# Reading a Helical Interface, One Substitution at a Time

Target, a J domain-containing protein from Gammaproteobacteria: MPDTIQQIRLPLDTPADHELHVASRALRDRLAHALAIEYDWRYHDGPEWAARYWQAVGDLSPDATQASGALHTLLARKDWPRLTKAETDDVRTIFRSLLVLVHPEVAPDGYLKIGDGLWQRIVRAFRGGDRSALVTAWSETRTLIRMARWPADRLSLQREHARLARACDAADRRLETMAQSFPFNMRDKLADPAWLARQRVANTQNMRRAGADNDRAAVVS

Starting binder, an 85-residue minibinder: MTEEEYHRPQPLTKKEKKQLKKLVKELKKELKKKRSKITPPLASTIELLIEFLEEILADGEASYAVLEAVAKISRQFIKILKNAS

Predicted structure:
Amino acid sequence: MPDTIQQIRLPLDTPADHELHVASRALRDRLAHALAIEYDWRYHDGPEWAARYWQAVGDLSPDATQASGALHTLLARKDWPRLTKAETDDVRTIFRSLLVLVHPEVAPDGYLKIGDGLWQRIVRAFRGGDRSALVTAWSETRTLIRMARWPADRLSLQREHARLARACDAADRRLETMAQSFPFNMRDKLADPAWLARQRVANTQNMRRAGADNDRAAVVS
Amino acid sequence: MTEEEYHRPQPLTKKEKKQLKKLVKELKKELKKKRSKITPPLASTIELLIEFLEEILADGEASYAVLEAVAKISRQFIKILKNAS
Repeated sequence: MPDTIQQIRLPLDTPADHELHVASRALRDRLAHALAIEYDWRYHDGPEWAARYWQAVGDLSPDATQASGALHTLLARKDWPRLTKAETDDVRTIFRSLLVLVHPEVAPDGYLKIGDGLWQRIVRAFRGGDRSALVTAWSETRTLIRMARWPADRLSLQREHARLARACDAADRRLETMAQSFPFNMRDKLADPAWLARQRVANTQNMRRAGADNDRAAVVS
Repeated sequence: MTEEEYHRPQPLTKKEKKQLKKLVKELKKELKKKRSKITPPLASTIELLIEFLEEILADGEASYAVLEAVAKISRQFIKILKNAS
């Protein structure tokens, strides 16, 4: 699996066109990296941090905690049953190699004829930890790249570079928003024993308060 | 049904798609109505459920295990939202 986007060769006319192609390749790699982080956060790290949050503060609202715990358990493991660490790393590696080539935001618009549903099948395989499906998708992708026409004239290269630059900026903004949102904005707190201790004190006080409210409601009924 | 069949993704039936779309609509409606009455972590968790339901609809398939779980979880959150004051 060492063959990557770096093996794509374009017949370019001038040194400036070569520099533009190299710059665009760097943006494509940067975009793929940001997107790979986004997928890891969405499907793996996010659910894990959220589960830790609900375990830490769970007594504040038992019904919400139970429902939230069930959801995060479903999300954290639904796609990756019983994989070893090595198998997980392998699935991630194949996925990231495919992402840099055929992700809709990464692939050159109008120049690579990606088959209908290929990216959706790759995402489904990734969500399911299905290495075999990812390897099959890799074979499909290599065929597509061999048959592809890539942007090579100056205007096409300039448009592609501008497109990738905008996509990188957008992906970075999405990651910044995710980092400032639940559950990622709780990571430092969840690692802080003093904060966790304060949450247990607050949970105990809320349980006592809830008990008093229930006693009042029982008297009325 | 076998354990393997229960967990194997299957194409969504028309009835299942309609039920999922109904859950998405109800969750969005209640979340919008009750956002100021719940904590941000709970609101974010419900948004995540909505996204997951929409992903299932876009994929067009899911296992019985996933469908049973998300339906139960969705009904729990709808009840929580309706009871929020």

What kind of surface is this binder facing? Much of it is greasy: the target's helices present Tyr53, Trp54, Ala64, Ala67, Ala70, Leu71, Leu74 and Leu75. Around that patch lie positive charges, among them Arg77, Arg82, Arg124 and Arg127, with Phe182 on a nearby loop.

The binder answers mainly with two helices. From helix 3, Leu42, Leu49 and Phe52 lie against the greasy patch, while Glu51 pairs with the target's Arg42. From helix 4, Ile73, Phe77 and Ile80 add more nonpolar contact. In the loop between them, Glu61 forms a salt bridge with Arg124.

Structures and binding effects alike are a model's reasonable guesses; nothing here has been measured. Each step below alters the working design, which changes only when a substitution ranks higher.

## 1. L48Q

Binder residue Leu48, on helix 3, rests against the target's Leu75. What happens if it becomes glutamine, as in L48Q?

The new version is predicted to bind better, and it becomes the working design. Gln48 only grazes His72 and Leu75, so the gain does not come from more contact. A likely reason is that this spot, beside a polar histidine, suits a polar side chain better than a greasy one.

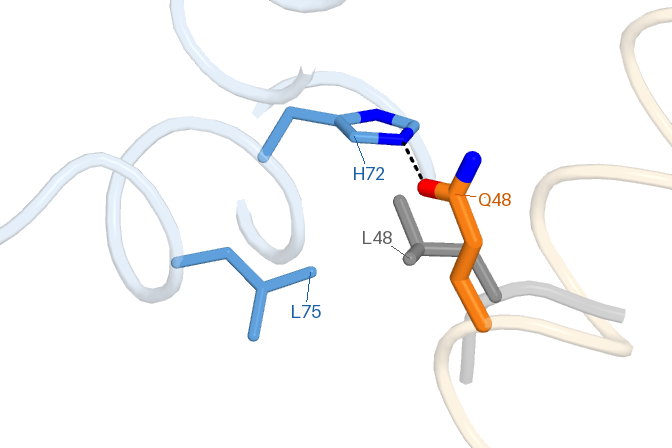
Close-up of L48Q beside the target's His72 and Leu75, with the old side chain gray, the new one orange and the target's residues blue. Here and below, any dashes link polar atoms that lie close in one sampled model; the description keeps to bonds found in a majority of the models.

## 2. P41Q and E61Y

Now two substitutions together: P41Q at the binder's helix 3, and E61Y in the loop after it. Can the loop afford to give up a negative charge facing an arginine?

By the model, the pair is more likely to bind, and both changes are carried forward. Gln41 keeps Pro41's contacts with the target's Tyr53 and Phe182. Tyr61 loses the salt bridge to Arg124 but still lies against it, perhaps because an aromatic ring can stack well on arginine. The pair alone cannot say which change helps.

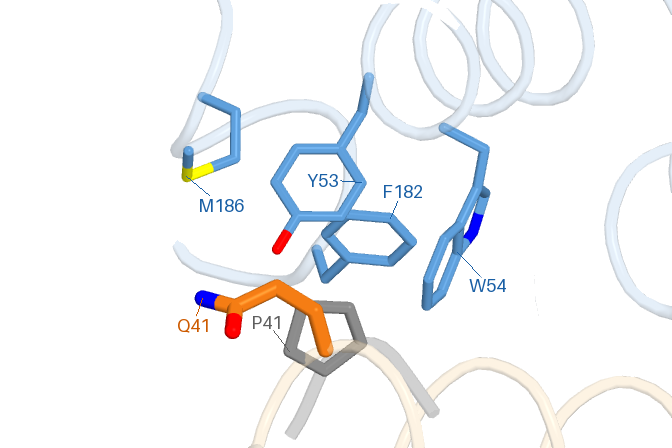
Close-up of P41Q with the target's Tyr53, Trp54, Phe182 and Met186.

## 3. E3D and F52R

What if a large aromatic on helix 3 becomes a positive charge? Here F52R is joined by E3D, a small trim on helix 1.

This version is expected to be a weaker binder, so the working design stays. Phe52 covers the target's Leu74 and Leu75; Arg52 keeps only Leu75 and sits close to Arg127, a like charge. That repulsion probably hurts, though E3D, which loses a faint touch on Pro81 and Arg82, came along too.

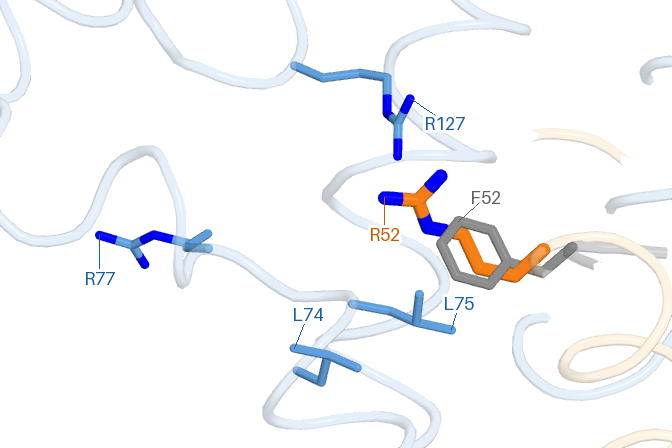
Close-up of F52R with the target's Leu74, Leu75, Arg77 and Arg127.

## 4. Q41P

Does Gln41 matter in its own right? Q41P puts the original proline back while Tyr61 stays in place.

The reversal ranks lower and is not kept. So, with Tyr61 present, the model favors glutamine over proline here. Yet Pro41 touches the same two target residues, Tyr53 and Phe182. Glutamine's polarity may suit the spot, but the contacts themselves hardly explain the difference.

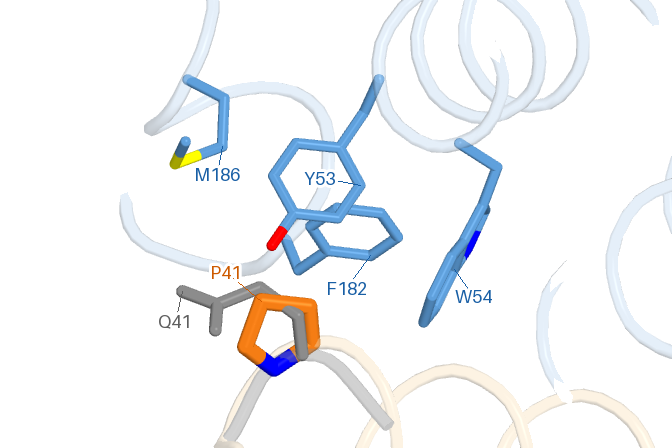
Close-up of Q41P with the target's Tyr53, Trp54, Phe182 and Met186.

## 5. S44I and E51Q

Two helix 3 residues change at once: small Ser44 becomes a bulky isoleucine in S44I, and Glu51 loses its charge in E51Q. Is more grease worth one less salt bridge?

Binding is predicted to weaken greatly, and neither change is carried forward. Ile44 still meets the target's Phe182, as Ser44 did. Gln51 still touches Arg42 but can no longer pair with its charge, a plausible part of the loss. How much belongs to Ile44 remains open.

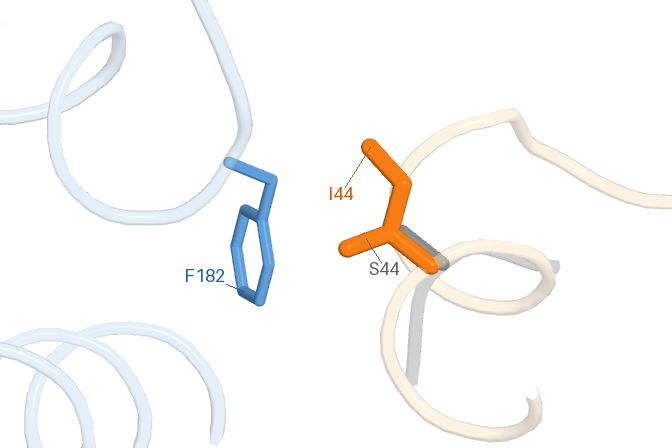
Close-up of S44I with the target's Phe182.

## 6. S85R

What can a new positive charge do at the binder's very last residue? The substitution is S85R.

Almost nothing, it seems: the ranking is about level, and the working design is unchanged. Neither Ser85 nor Arg85 holds any steady contact with the target, so the tail probably lies too far away to matter.

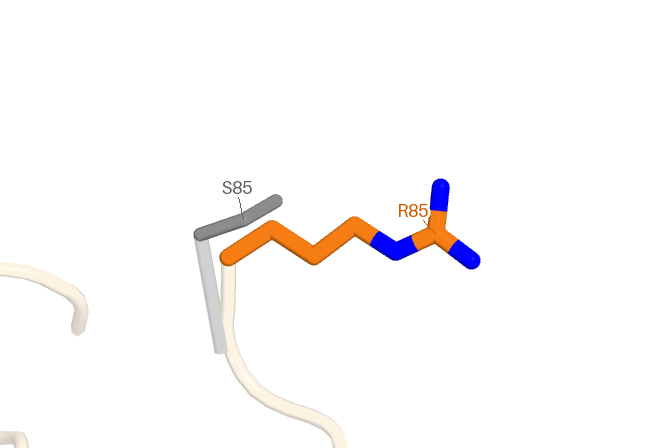
Close-up of S85R, with no target residue close enough to be drawn.

## 7. E3L and V70I

Could a little extra grease at the margins help? E3L swaps a charge for leucine on helix 1, and V70I lengthens a side chain on helix 4.

The pair is predicted to bind about as well as before, and it is set aside. Leu3 gains firmer contact with the target's Arg82, while Ile70 grazes Leu74 just as Val70 did. Contact at the edge, it appears, need not bring a gain.

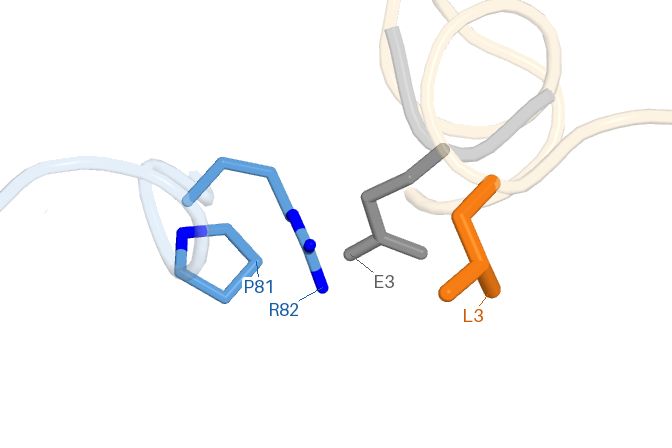
Close-up of E3L with the target's Pro81 and Arg82.

## 8. D59G and I73D

What if one substitution removes a charge and the other buries one? D59G strips the side chain from Asp59 near the end of helix 3; I73D puts an acid in the middle of the helix 4 contact.

Together they rank far lower, and the working design holds. Asp59 had salt bridges to the target's Arg124 and Arg127, and glycine cannot replace them. Ile73 had rested on Ala70 and Leu71, where Asp73 merely brushes Ala70. Both losses make chemical sense, but their shares cannot be separated.

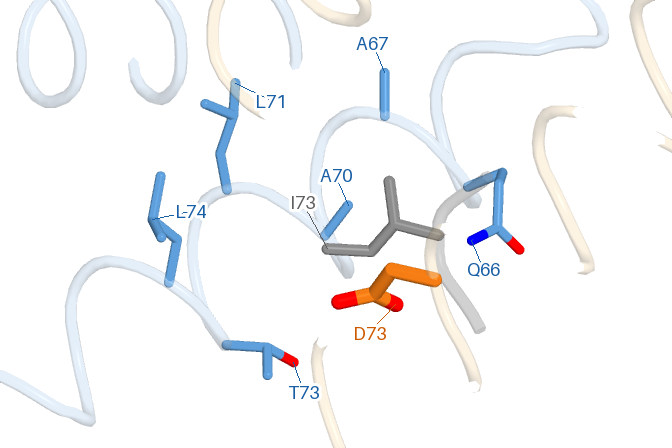
Close-up of I73D with the target's Gln66, Ala67, Ala70, Leu71, Thr73 and Leu74.

## 9. Q41F and F52M

Both changes here trade one side chain for another that is still nonpolar or newly so: Q41F and F52M, both on helix 3. Is greasiness enough?

By the model, this version is much less likely to bind, and it is dropped. The prediction does not settle on a reliable placement for either new residue, so there are no trustworthy contacts to reason from. The cause stays unexplained, and the two changes stay entangled.

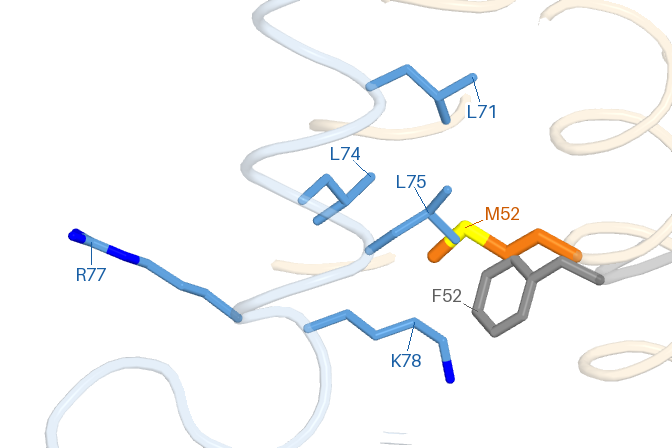
Close-up of F52M with the target's Leu71, Leu74, Leu75, Arg77 and Lys78.

## 10. Q48Y and D59Y

Tyrosine is present at position 61, so would more of it help? Q48Y and D59Y place two more on helix 3.

The result is expected to be a far weaker binder, and the working design is kept. Tyr48 does make fuller contact with the target's His72 and Leu75. Tyr59, however, still touches Arg124 but has no charge to pair with Arg124 or Arg127. That lost pairing is a reasonable suspect, though Tyr48's bulk may also contribute.

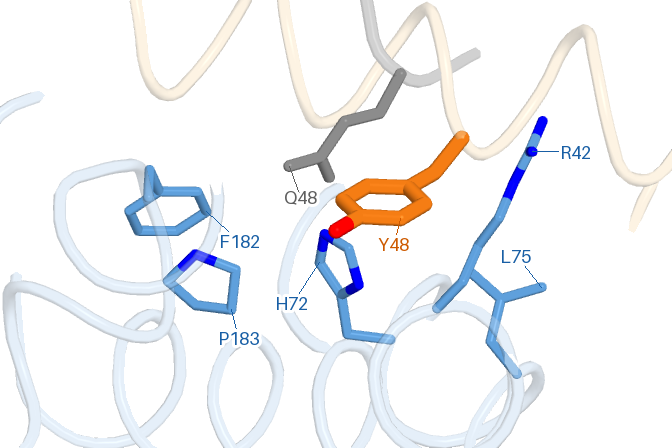
Close-up of Q48Y with the target's Arg42, His72, Leu75, Phe182 and Pro183.

## 11. E4L

On helix 1, Glu4 lies near the target's Arg82. Does exchanging its charge for grease, E4L, make a difference?

The two versions rank about equal, so Glu4 stays. Leu4 rests more fully on Arg82 than Glu4, which only skimmed it. The closer contact may simply offset the lost negative charge.

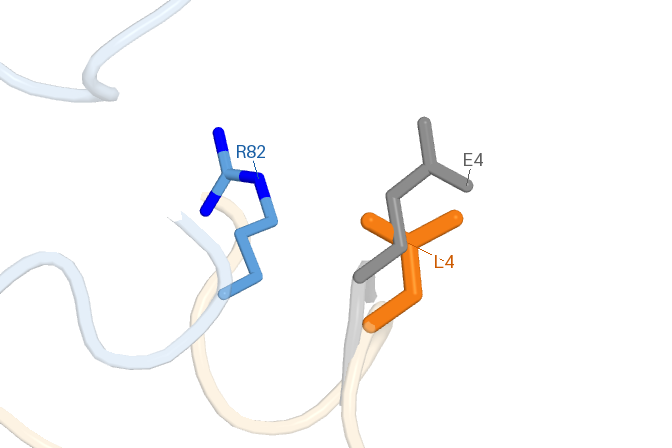
Close-up of E4L with the target's Arg82.

## 12. E3K and L49F

How much freedom is there in a core contact? L49F enlarges a greasy residue on helix 3, while E3K reverses a charge on helix 1.

No clear change in binding is predicted, and neither substitution is adopted. Phe49 remains against the target's Leu71, as Leu49 was, so the greasy character survives. Lys3 loses a faint touch on Pro81 and Arg82, apparently at little cost.

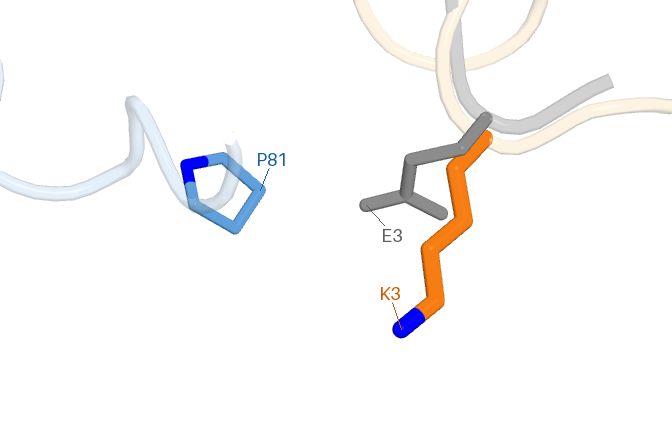
Close-up of E3K with the target's Pro81.

## 13. R8K

Does it matter which positive residue sits at binder position 8, in a loop? R8K tests arginine against lysine.

The model sees the two as nearly equivalent, and Arg8 remains. Neither side chain has a steady contact with the target, and the charge is the same, so there is little for the swap to disturb.

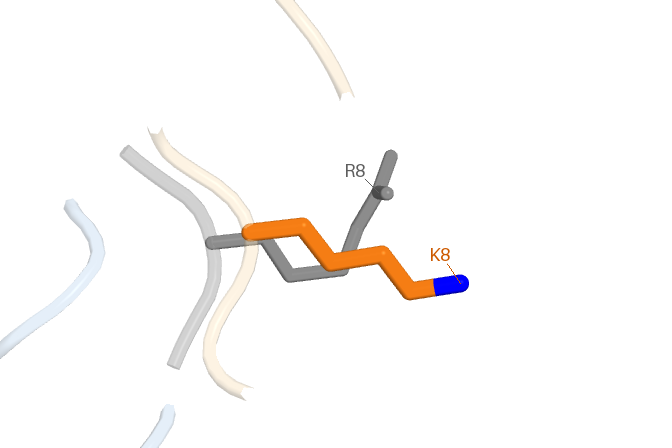
Close-up of R8K, with no target residue close enough to be drawn.

## 14. L42K

Leu42, on helix 3, lies against the target's Trp54. Could a long, charged lysine do the same job in L42K?

It is predicted to bind much worse, and leucine is retained. Lys42 still reaches Trp54, so contact alone is not the issue. The likelier problem is a charge placed where the surroundings are largely nonpolar.

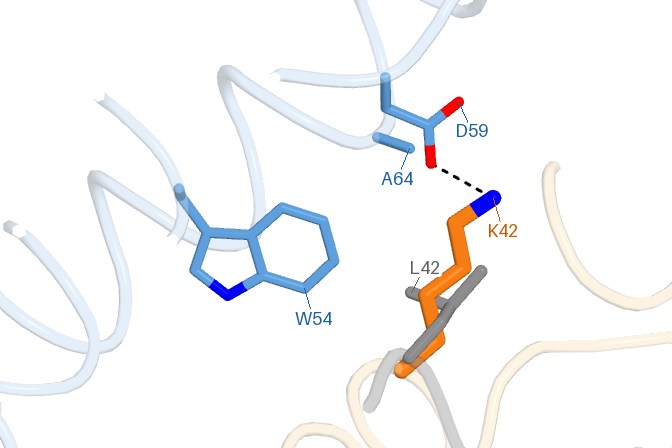
Close-up of L42K with the target's Trp54, Asp59 and Ala64.

## 15. Y61E and I73E

What if the loop's salt bridge returns through Y61E, while helix 4 takes an acid through I73E?

The combination ranks far lower, leaving the working design as it was. Glu61 does regain its salt bridge with the target's Arg124. Glu73, though, only skims Ala67 and Ala70, where Ile73 had packed on Ala70 and Leu71. An acid among nonpolar neighbors is a likely cost, but Tyr61's removal may share the blame.

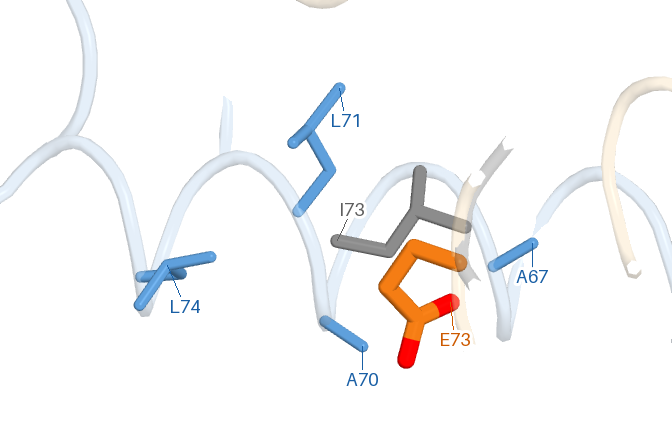
Close-up of I73E with the target's Ala67, Ala70, Leu71 and Leu74.

## 16. L49D

Position 49 on helix 3 can hold leucine or phenylalanine. Will it accept a small acid, L49D?

This one is predicted to weaken binding, and Leu49 stays. Asp49 still touches the target's Leu71, but it offers a negative charge to a greasy partner, which probably accounts for the drop.

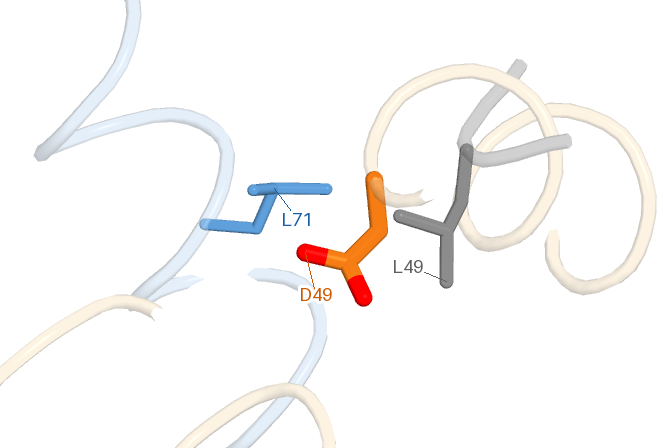
Close-up of L49D with the target's Leu71.

## 17. P9Q

Pro9, in a binder loop, rests on the target's Gly128. What could a polar, flexible side chain do there instead, as in P9Q?

Binding is predicted to strengthen, and Gln9 joins the working design. Its side chain hydrogen-bonds to the backbone of Arg124 while also touching Arg124 and Gly128. Proline's side chain cannot make such a bond, which is a plausible source of the gain. Asp59's backbone hydrogen bond to Arg124 disappears, evidently without spoiling the result.

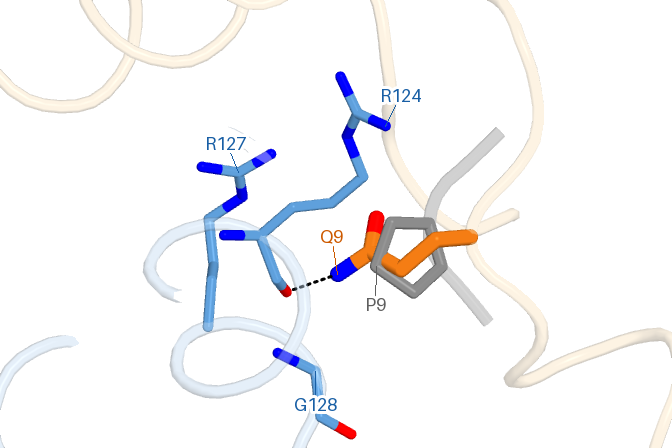
Close-up of P9Q with the target's Arg124, Arg127 and Gly128.

## What this target wants from a binder

The best design overall is the one reached with P9Q. It carries L48Q, P41Q, E61Y and P9Q, and is predicted to bind far better than the start.

Final binder: MTEEEYHRQQPLTKKEKKQLKKLVKELKKELKKKRSKITPQLASTIEQLIEFLEEILADGYASYAVLEAVAKISRQFIKILKNAS

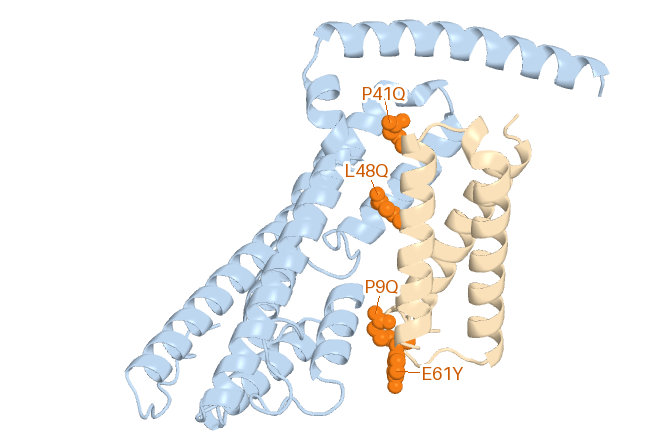
The whole final complex, with the target pale blue, the binder pale orange, and the side chains that differ from the start shown as orange spheres.

What, then, do the predictions favor? First, a greasy center. Leucine at 42 suits Trp54 and Ala64, and lysine there costs a great deal. Position 49 needs a nonpolar side chain against Leu71: phenylalanine is tolerated, aspartate is not favored. Isoleucine at 73 looks valuable too, since both versions with an acid there fall far, though each carried a second change. Phenylalanine at 52 is probably worth keeping, with the same caution.

Second, polar side chains at chosen places around that center. Glutamine is favored over leucine at 48, over proline at 41, and over proline at 9, where it can reach the target's backbone.

Third, an answer to the arginines. Asp59 pairs with Arg124 and Arg127, and both versions without it rank far lower, again in company. Glu51 facing Arg42 deserves similar, equally tentative, respect. Tyr61 belongs to the best design, but its own contribution was never isolated.

What should be avoided? Chiefly, charges set against the greasy center, and the assumption that more contact means better binding. Positions 3, 4, 8 and 85 appear forgiving, so they offer little leverage on this target.